The target is an AlpA family phage regulatory protein from Burkholderiales: MSVVKNKGLRPAQAAEKLGIGLSTLWARAKHEADFPRPVKLGSRTTVFLESELDAWLSKRAAQSRGTVTA

The starting design is an 81-residue minibinder: MSRKEKIDLLDAASDLYFAIPKGPAAVEERMDFVIKLGGKKYRRRLESFKNELLQAFKDDPSDLERVFRIFLKVADYLENN

Predicted complex (target, then binder):
């Protein structure tokens, strides 16, 4: 079954998906260049694309598992 | 407040992210909308945050990071109360 691509999650939903607080979501969006960009769909509607959140999470998981420190 | 109303409030406040680079007038307009939406429960604290945001612009209009940090406090407050 095909997954719906580019589903938009409202900011609170996006934070819940990532397991972080809303303020942390926005701090990452502001300060991390590789964090998904919020998408403004209208004057009062902002979403994060689920596919981008999934890709970001997968990248972070790979980095964590691949990171070797002394 | 219902869960849906709380989510709507959190999302309304989140638009401050886009308002901050537009300057103090845009931030004021957004905060006034958030204050109206939040009603009596949140009015006193949100009015205080509004004043803090606008004062940050007055103190140093080029220091948008400071304004952004106050926005993070608003988001945290609404999420946890």
């Amino acid at each position: 079954m095909s997954v719906v691509k580019n589903k938009g999650l409202r900011p609170a939903q996006a934070a819940e998906k990532l397991g972080i607080g809303l303020s942390t979501l926005w701090a990452r969006a502001k300060h991390e260049a590789d964090f998904p960009r919020p998408v403004k769909l209208g004057s009062r509607t902002t979403v994060f694309l689920e596919s981008e959140l999934d890709a970001w999470l997968s990248k972070r998981a790979a980095q964590s598992r691949g990171t070797v420190t002394a | 407040m219902s869960r849906k109303e709380k989510i709507d409030l959190l999302d309304a406040a989140s638009d401050l992210y886009f308002a901050i680079p537009k300057g103090p007038a845009a931030v004021e307009e957004r905060m006034d909308f958030v204050i109206k939406l939040g009603g009596k429960k949140y009015r006193r604290r949100l009015e205080s945050f509004k004043n803090e945001l606008l004062q940050a612009f007055k103190d140093d209009p080029s220091d948008l990071e400071r304004v952004f940090r106050i926005f993070l406090k608003v988001a945290d407050y609404l999420e946890n109360n």

The site centres on a target helix carrying Leu22, Ser23, Trp26, Ala27 and His31. Around it lie the target's Pro11, Pro38 and Thr46 and its positively charged Arg10, Lys40 and Arg44. The binder meets this surface mainly with helices 1 and 4.

Each candidate makes one change to the running best, which at first is the starting design. All structures and outcomes here are computed rather than measured, so real binding may differ.

## Candidate 1: L72G

What does L72G do in the binder's helix 4?

Prediction: It greatly weakens binding. Leu72 rests against the target's Ser23, Trp26 and Ala27, and with glycine no reliable complex emerges. Glycine probably both empties that space and loosens the helix.

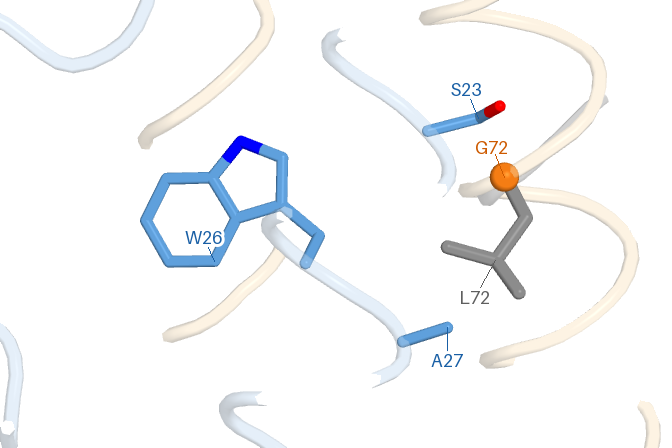
L72G beside the target's Ser23, Trp26 and Ala27, with the old side chain gray, the new residue orange and the target's residues blue. In every panel, a dashed line is a polar contact in that particular model; the text follows the consensus of the predictions, so the two can differ.

## Candidate 2: D11N

How does the design fare with D11N in helix 1?

Prediction: Binding is improved, and this becomes the running best. Asp11 forms a salt bridge with the target's Arg10. Asn11 gives up the charge but stays against Arg10, adding hydrogen bonds to the target's Gln13 and Ala12 backbone. Unlike a carboxylate, an amide can donate as well as accept hydrogen bonds, which may suit this spot.

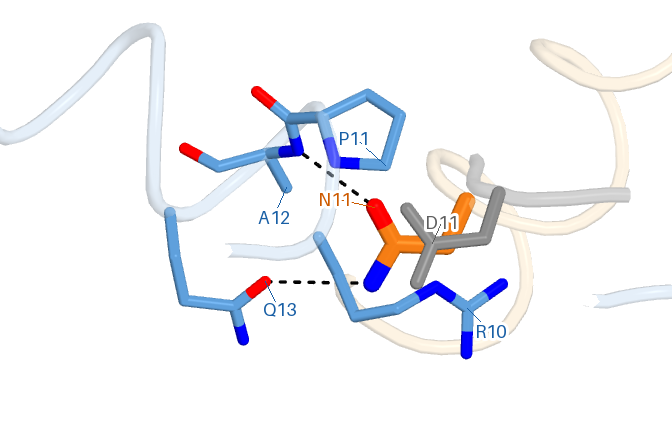
D11N with the target's Arg10, Pro11, Ala12 and Gln13.

## Candidate 3: S14Q

What follows from S14Q, a turn further along helix 1?

Prediction: Binding is sharply reduced. Ser14 sits against the target's Pro11 and Trp26 and hydrogen bonds to the latter. With glutamine the binder cannot be placed with confidence, suggesting that the longer side chain does not fit.

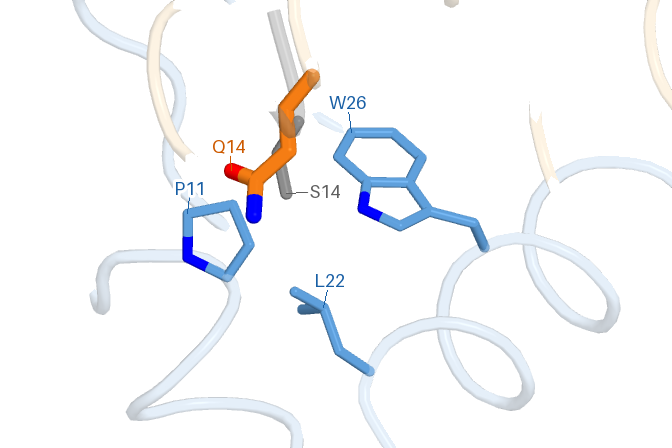
S14Q among the target's Pro11, Leu22 and Trp26.

## Candidate 4: E79L

What if E79L puts a hydrophobic residue near the end of helix 4?

Prediction: The change weakens binding considerably. Glu79 touches the target's Gly21 and Leu22 and hydrogen bonds to the backbone of Leu22 and Ser23. Leucine keeps only the Gly21 contact. Glutamate appears to cap the exposed backbone NH groups at the start of this target helix, which a hydrocarbon cannot do.

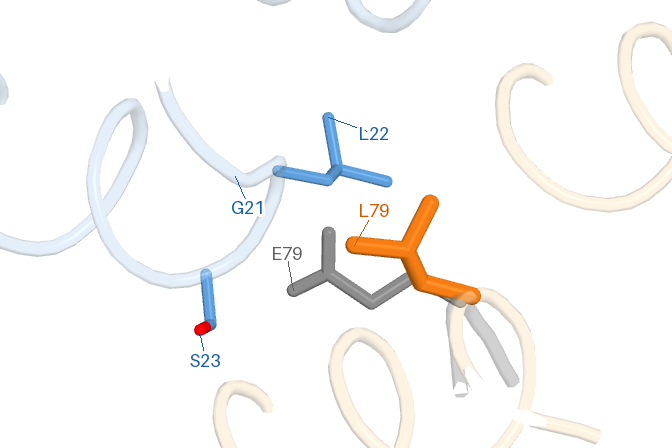
E79L near the target's Gly21, Leu22 and Ser23.

## Candidate 5: L72Y

How does an aromatic ring, through L72Y, affect binding?

Prediction: Binding is much reduced. Tyr72 still meets the target's Trp26 and Ala27 and reaches His31, but a backbone hydrogen bond to Ser23 disappears. The binder's Phe68 also loses its hold on the target's Trp26 and Ala27, so the ring may be displacing its neighbour.

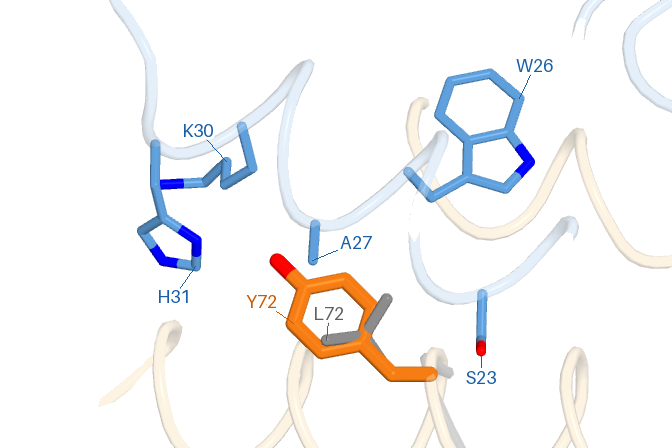
L72Y with the target's Ser23, Trp26, Ala27, Lys30 and His31.

## Candidate 6: R3H

What is the effect of R3H at the start of helix 1?

Prediction: Binding is essentially unchanged, and Arg3 stays. Histidine loses the salt bridge to the target's Glu16 and finds no lasting partner, while the binder's Ile7 gains contact with the target's Ala12. This peripheral charge pair seems to contribute little.

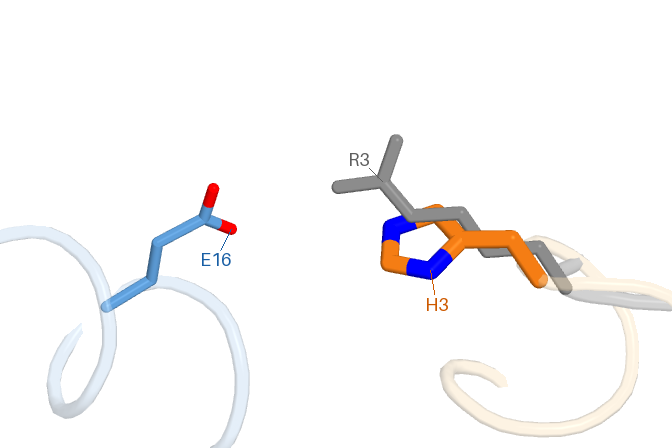
R3H and the target's Glu16.

## Candidate 7: N11E

What happens when N11E returns a negative charge to position 11?

Prediction: Binding is reduced. Glu11 forms a salt bridge with the target's Arg10 but lacks asparagine's hydrogen bonds to the target's Ala12 and Gln13. Both acids now trail the amide, suggesting that those bonds outweigh charge pairing here.

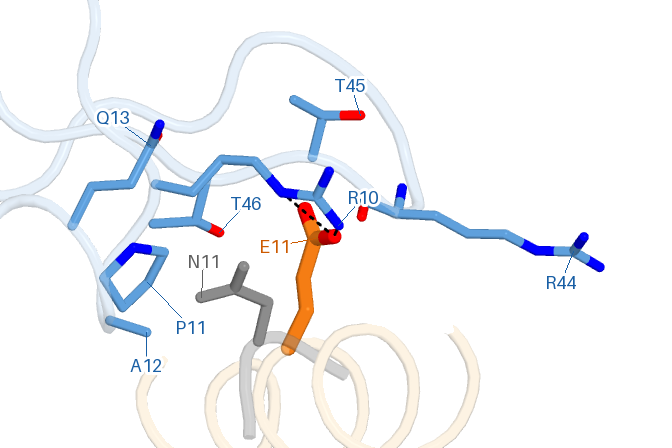
N11E with the target's Arg10 to Gln13 and Arg44 to Thr46.

## Candidate 8: F18W

What comes of enlarging a helix 1 ring with F18W?

Prediction: The change strengthens binding and joins D11N in the running best. Phe18 lies on the target's Pro38, Val39, Lys40 and Thr46. Tryptophan keeps all but Val39 and adds a hydrogen bond to Thr46. Its indole offers an NH as well as a broad flat face, a plausible match for this partly polar patch.

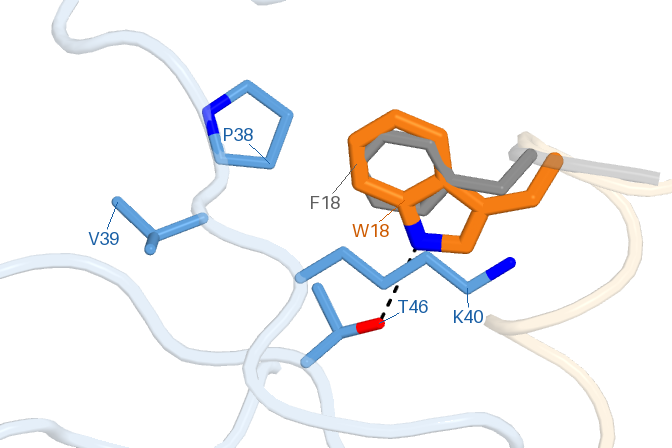
F18W against the target's Pro38, Val39, Lys40 and Thr46.

## Candidate 9: F71P

How does the binder respond to F71P in helix 4?

Prediction: Binding falls steeply. Phe71 leans on the target's Trp26, whereas the proline variant yields no dependable binding arrangement. Proline removes the aromatic ring and tends to break helices, and either effect could be responsible.

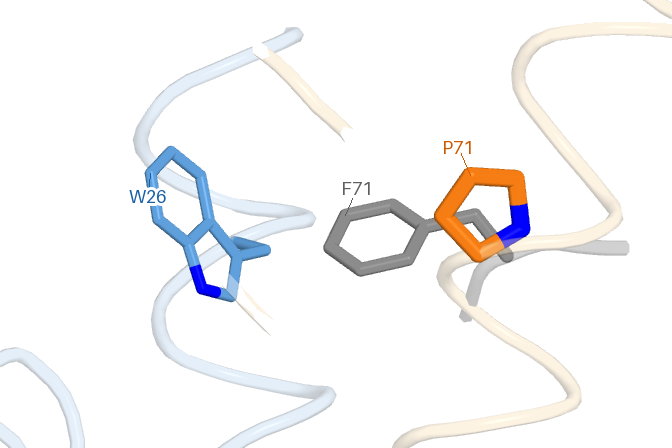
F71P beside the target's Trp26.

## Candidate 10: N11Y

What does tyrosine do at position 11, in N11Y?

Prediction: It weakens binding greatly. Tyr11 spreads over the target's Arg10, Pro11 and Thr45 and hydrogen bonds to the Thr46 backbone. However, asparagine's bonds to the target's Ala12 and Gln13 go, as do those from the binder's Leu72 and Glu79 to the target's Ser23. The wider reach apparently fails to compensate.

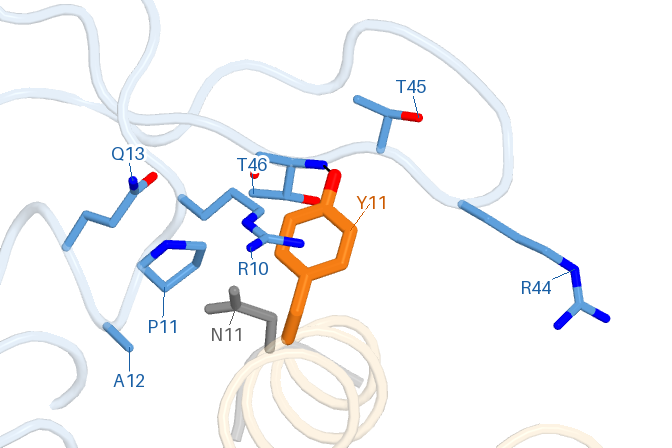
N11Y with the target's Arg10 to Gln13 and Arg44 to Thr46.

## Candidate 11: N11S

And what about a small polar residue there, with N11S?

Prediction: Binding is reduced, so Asn11 remains. Serine only grazes the target's Arg10 and seems too short to bond with its Ala12 and Gln13. The binder's Ile7 and Asp8 pick up contacts with that arginine, evidently without making up the difference.

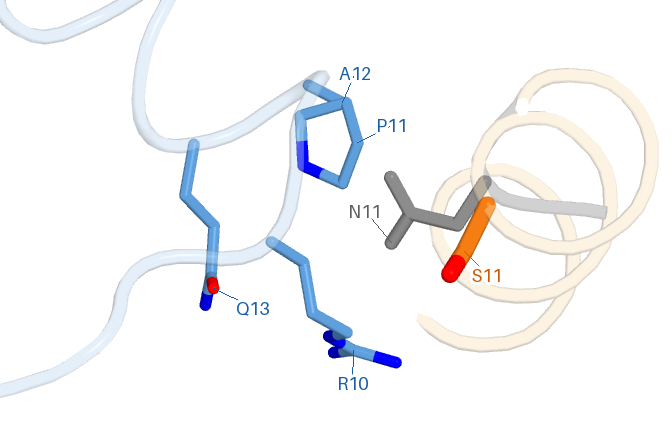
N11S near the target's Arg10, Pro11, Ala12 and Gln13.

## Candidate 12: D15E

What results when D15E lengthens an acidic side chain in helix 1?

Prediction: Binding is improved, and the change is carried forward with D11N and F18W. Asp15 touches the target's Arg44 and hydrogen bonds to Thr46. Glu15 does both, adding a salt bridge to the target's Lys40 and a bond to the Thr46 backbone. The extra methylene probably brings these partners within reach, outweighing hydrogen bonds lost elsewhere to the target's Ser23.

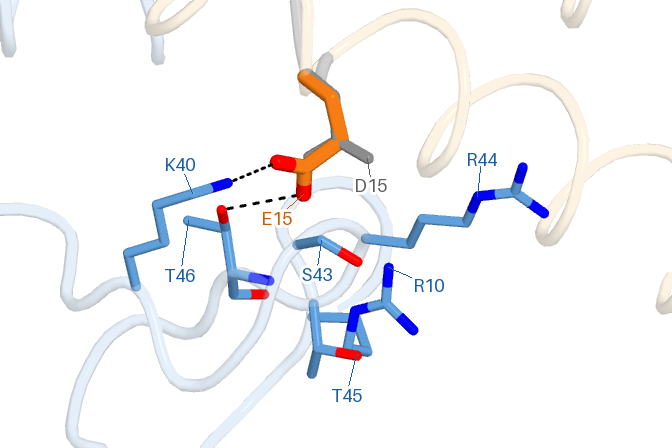
D15E with the target's Arg10, Lys40 and Ser43 to Thr46.

## Candidate 13: Y17F

What is the result of removing a helix 1 hydroxyl with Y17F?

Prediction: Binding stays about the same, and the running best keeps Tyr17. Either ring lies against the target's Trp26 and Pro38, so the aromatic surface seems to do the work with little help from the hydroxyl.

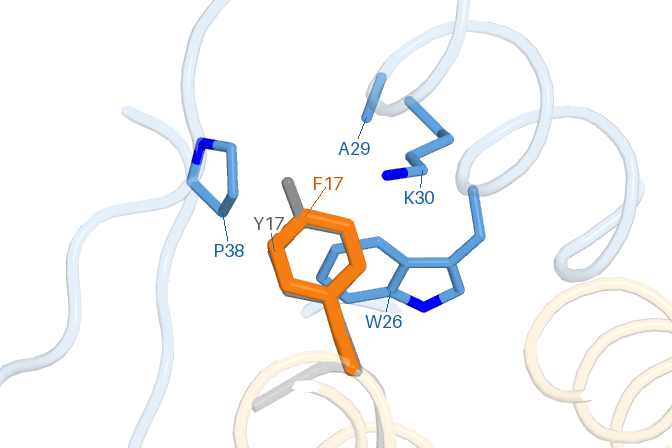
Y17F among the target's Trp26, Ala29, Lys30 and Pro38.

## Candidate 14: S14W

How does S14W compare with the running best?

Prediction: Binding is far weaker. Trp14 touches a broad set of target residues, including Pro11, Leu22, Leu25, Trp26 and Phe48, but loses serine's hydrogen bond to Trp26. The binder's Leu10 and Ala75 also part from the target's Ala12 and Leu22, respectively, as though the bulky ring props the surfaces apart.

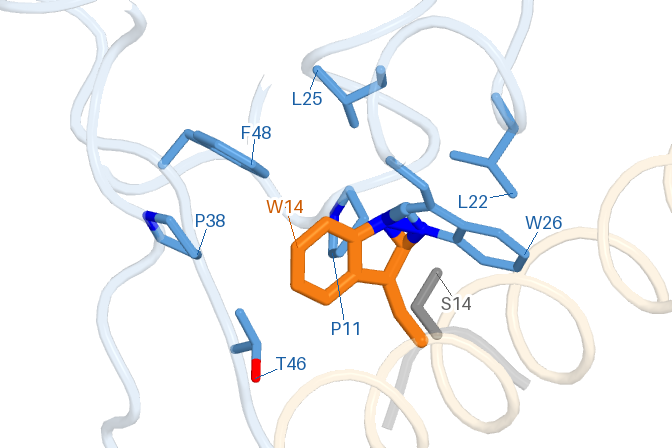
S14W with target residues including Pro11, Leu22, Leu25, Trp26 and Phe48.

## Candidate 15: S14T

What if position 14 gains just a methyl group, through S14T?

Prediction: Even this greatly reduces binding. Threonine still touches the target's Pro11 and Trp26 and adds Leu22, yet the hydrogen bond to Trp26 is gone. In a tight space, the methyl may turn the hydroxyl away from its partner.

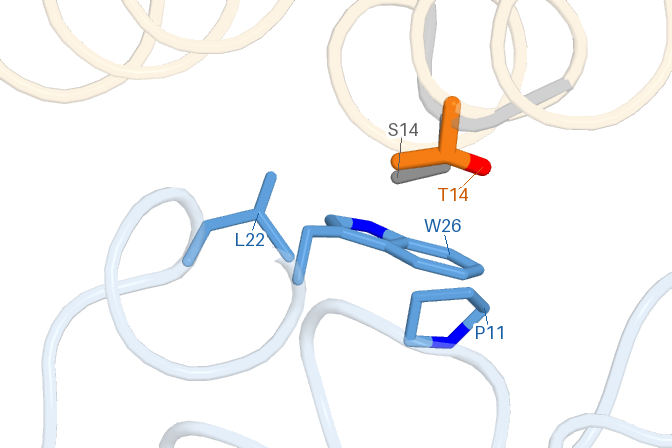
S14T among the target's Pro11, Leu22 and Trp26.

## Candidate 16: F71I

What does exchanging a ring for a branched chain do in F71I?

Prediction: It weakens binding severely. With isoleucine in place of the ring that meets the target's Trp26, the modelled complex becomes unreliable. Isoleucine is hydrophobic and much easier on a helix than proline, so the two results together point to a need for phenylalanine's shape and reach.

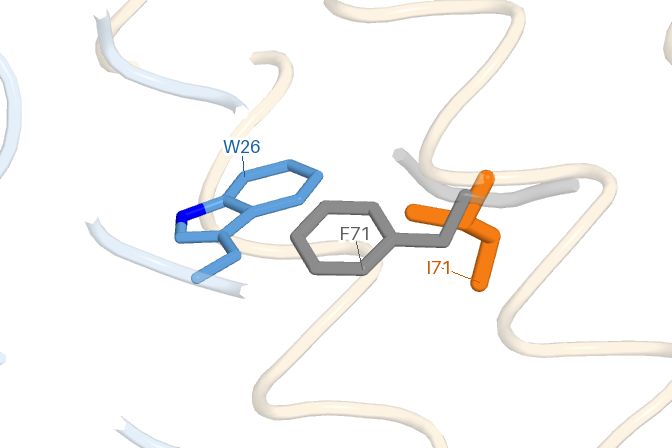
F71I next to the target's Trp26.

## Candidate 17: L72G

How does L72G fare now that the binder carries D11N, D15E and F18W?

Prediction: Binding is again greatly reduced. Gly72 scarcely reaches the target's Ser23 and loses Trp26 and Ala27. The binder's Phe68 also comes away from the target's Trp26, Ala27 and His31, suggesting that leucine helps seat this whole stretch of helix 4.

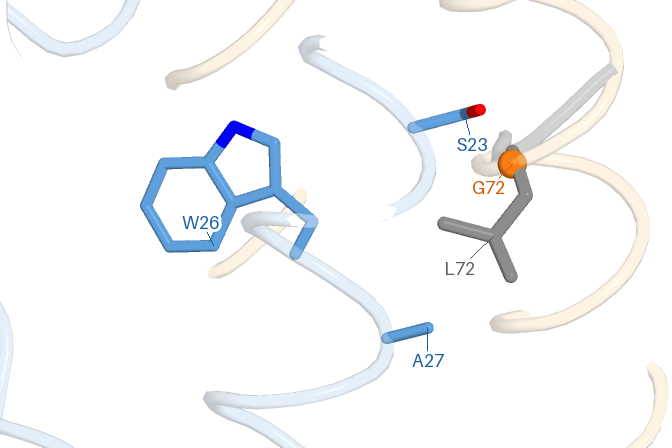
L72G with the target's Ser23, Trp26 and Ala27.

## Candidate 18: E79Q

What happens when E79Q swaps an acid for an amide in helix 4?

Prediction: Binding is effectively unchanged, and Glu79 is kept. Glutamine loses the close packing against the target's Gly21 and Leu22 but preserves the hydrogen bond to the Leu22 backbone. Set beside E79L, this suggests that the bond matters more than the charge.

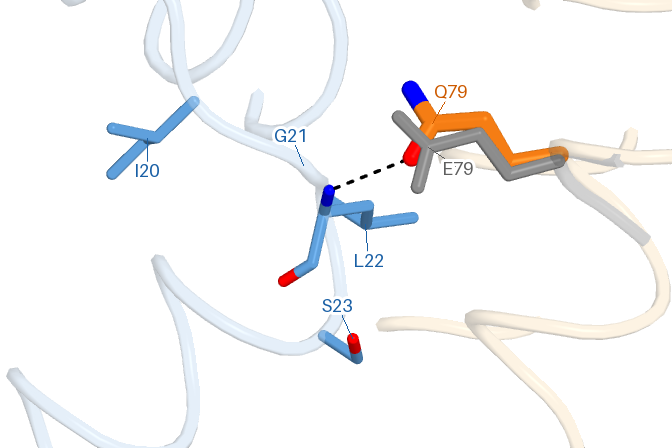
E79Q near the target's Ile20, Gly21, Leu22 and Ser23.

## The overall best

The best design is candidate 12, which combines D11N, D15E and F18W and has far better predicted binding than the start: MSRKEKIDLLNAASELYWAIPKGPAAVEERMDFVIKLGGKKYRRRLESFKNELLQAFKDDPSDLERVFRIFLKVADYLENN

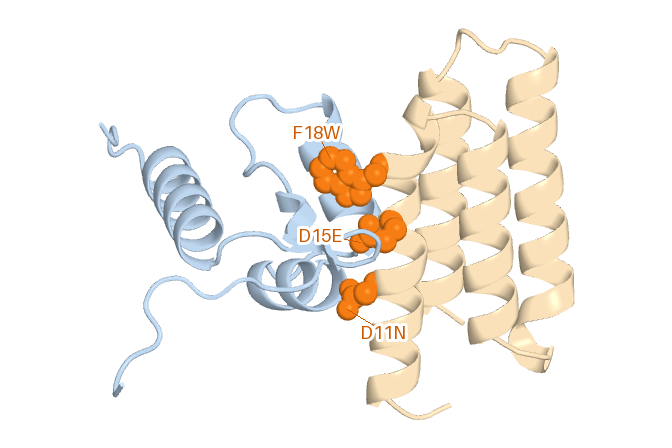
The whole final complex, with the target pale blue, the binder pale orange and the side chains from D11N, D15E and F18W as orange spheres.

## What does this target want from a binder?

The predictions favor a close fit around the target's Trp26. On the binder, that means a small hydrogen-bonding serine at 14, phenylalanine at 71 and leucine at 72, with either tyrosine or phenylalanine at 17. The binder's Phe68 shares this patch, though no candidate changes it.

Around that core, they favor polar groups that reach specific partners. The binder's Asn11 bonds to the target's Ala12 backbone, its Glu15 engages the target's Lys40 and Thr46, and its Trp18 covers the target's Pro38 while also bonding to Thr46. At binder position 79, either glutamate or glutamine can bond to the target's Leu22 backbone.

Predicted binding suffers when the binder's Ser14 is enlarged, Phe71 loses its ring, Leu72 becomes much smaller or bulkier, or position 79 turns hydrophobic. Acids, serine and tyrosine all trail asparagine at 11. An added salt bridge or a broader contact surface is no guarantee of a predicted gain, especially when it costs a well-placed hydrogen bond.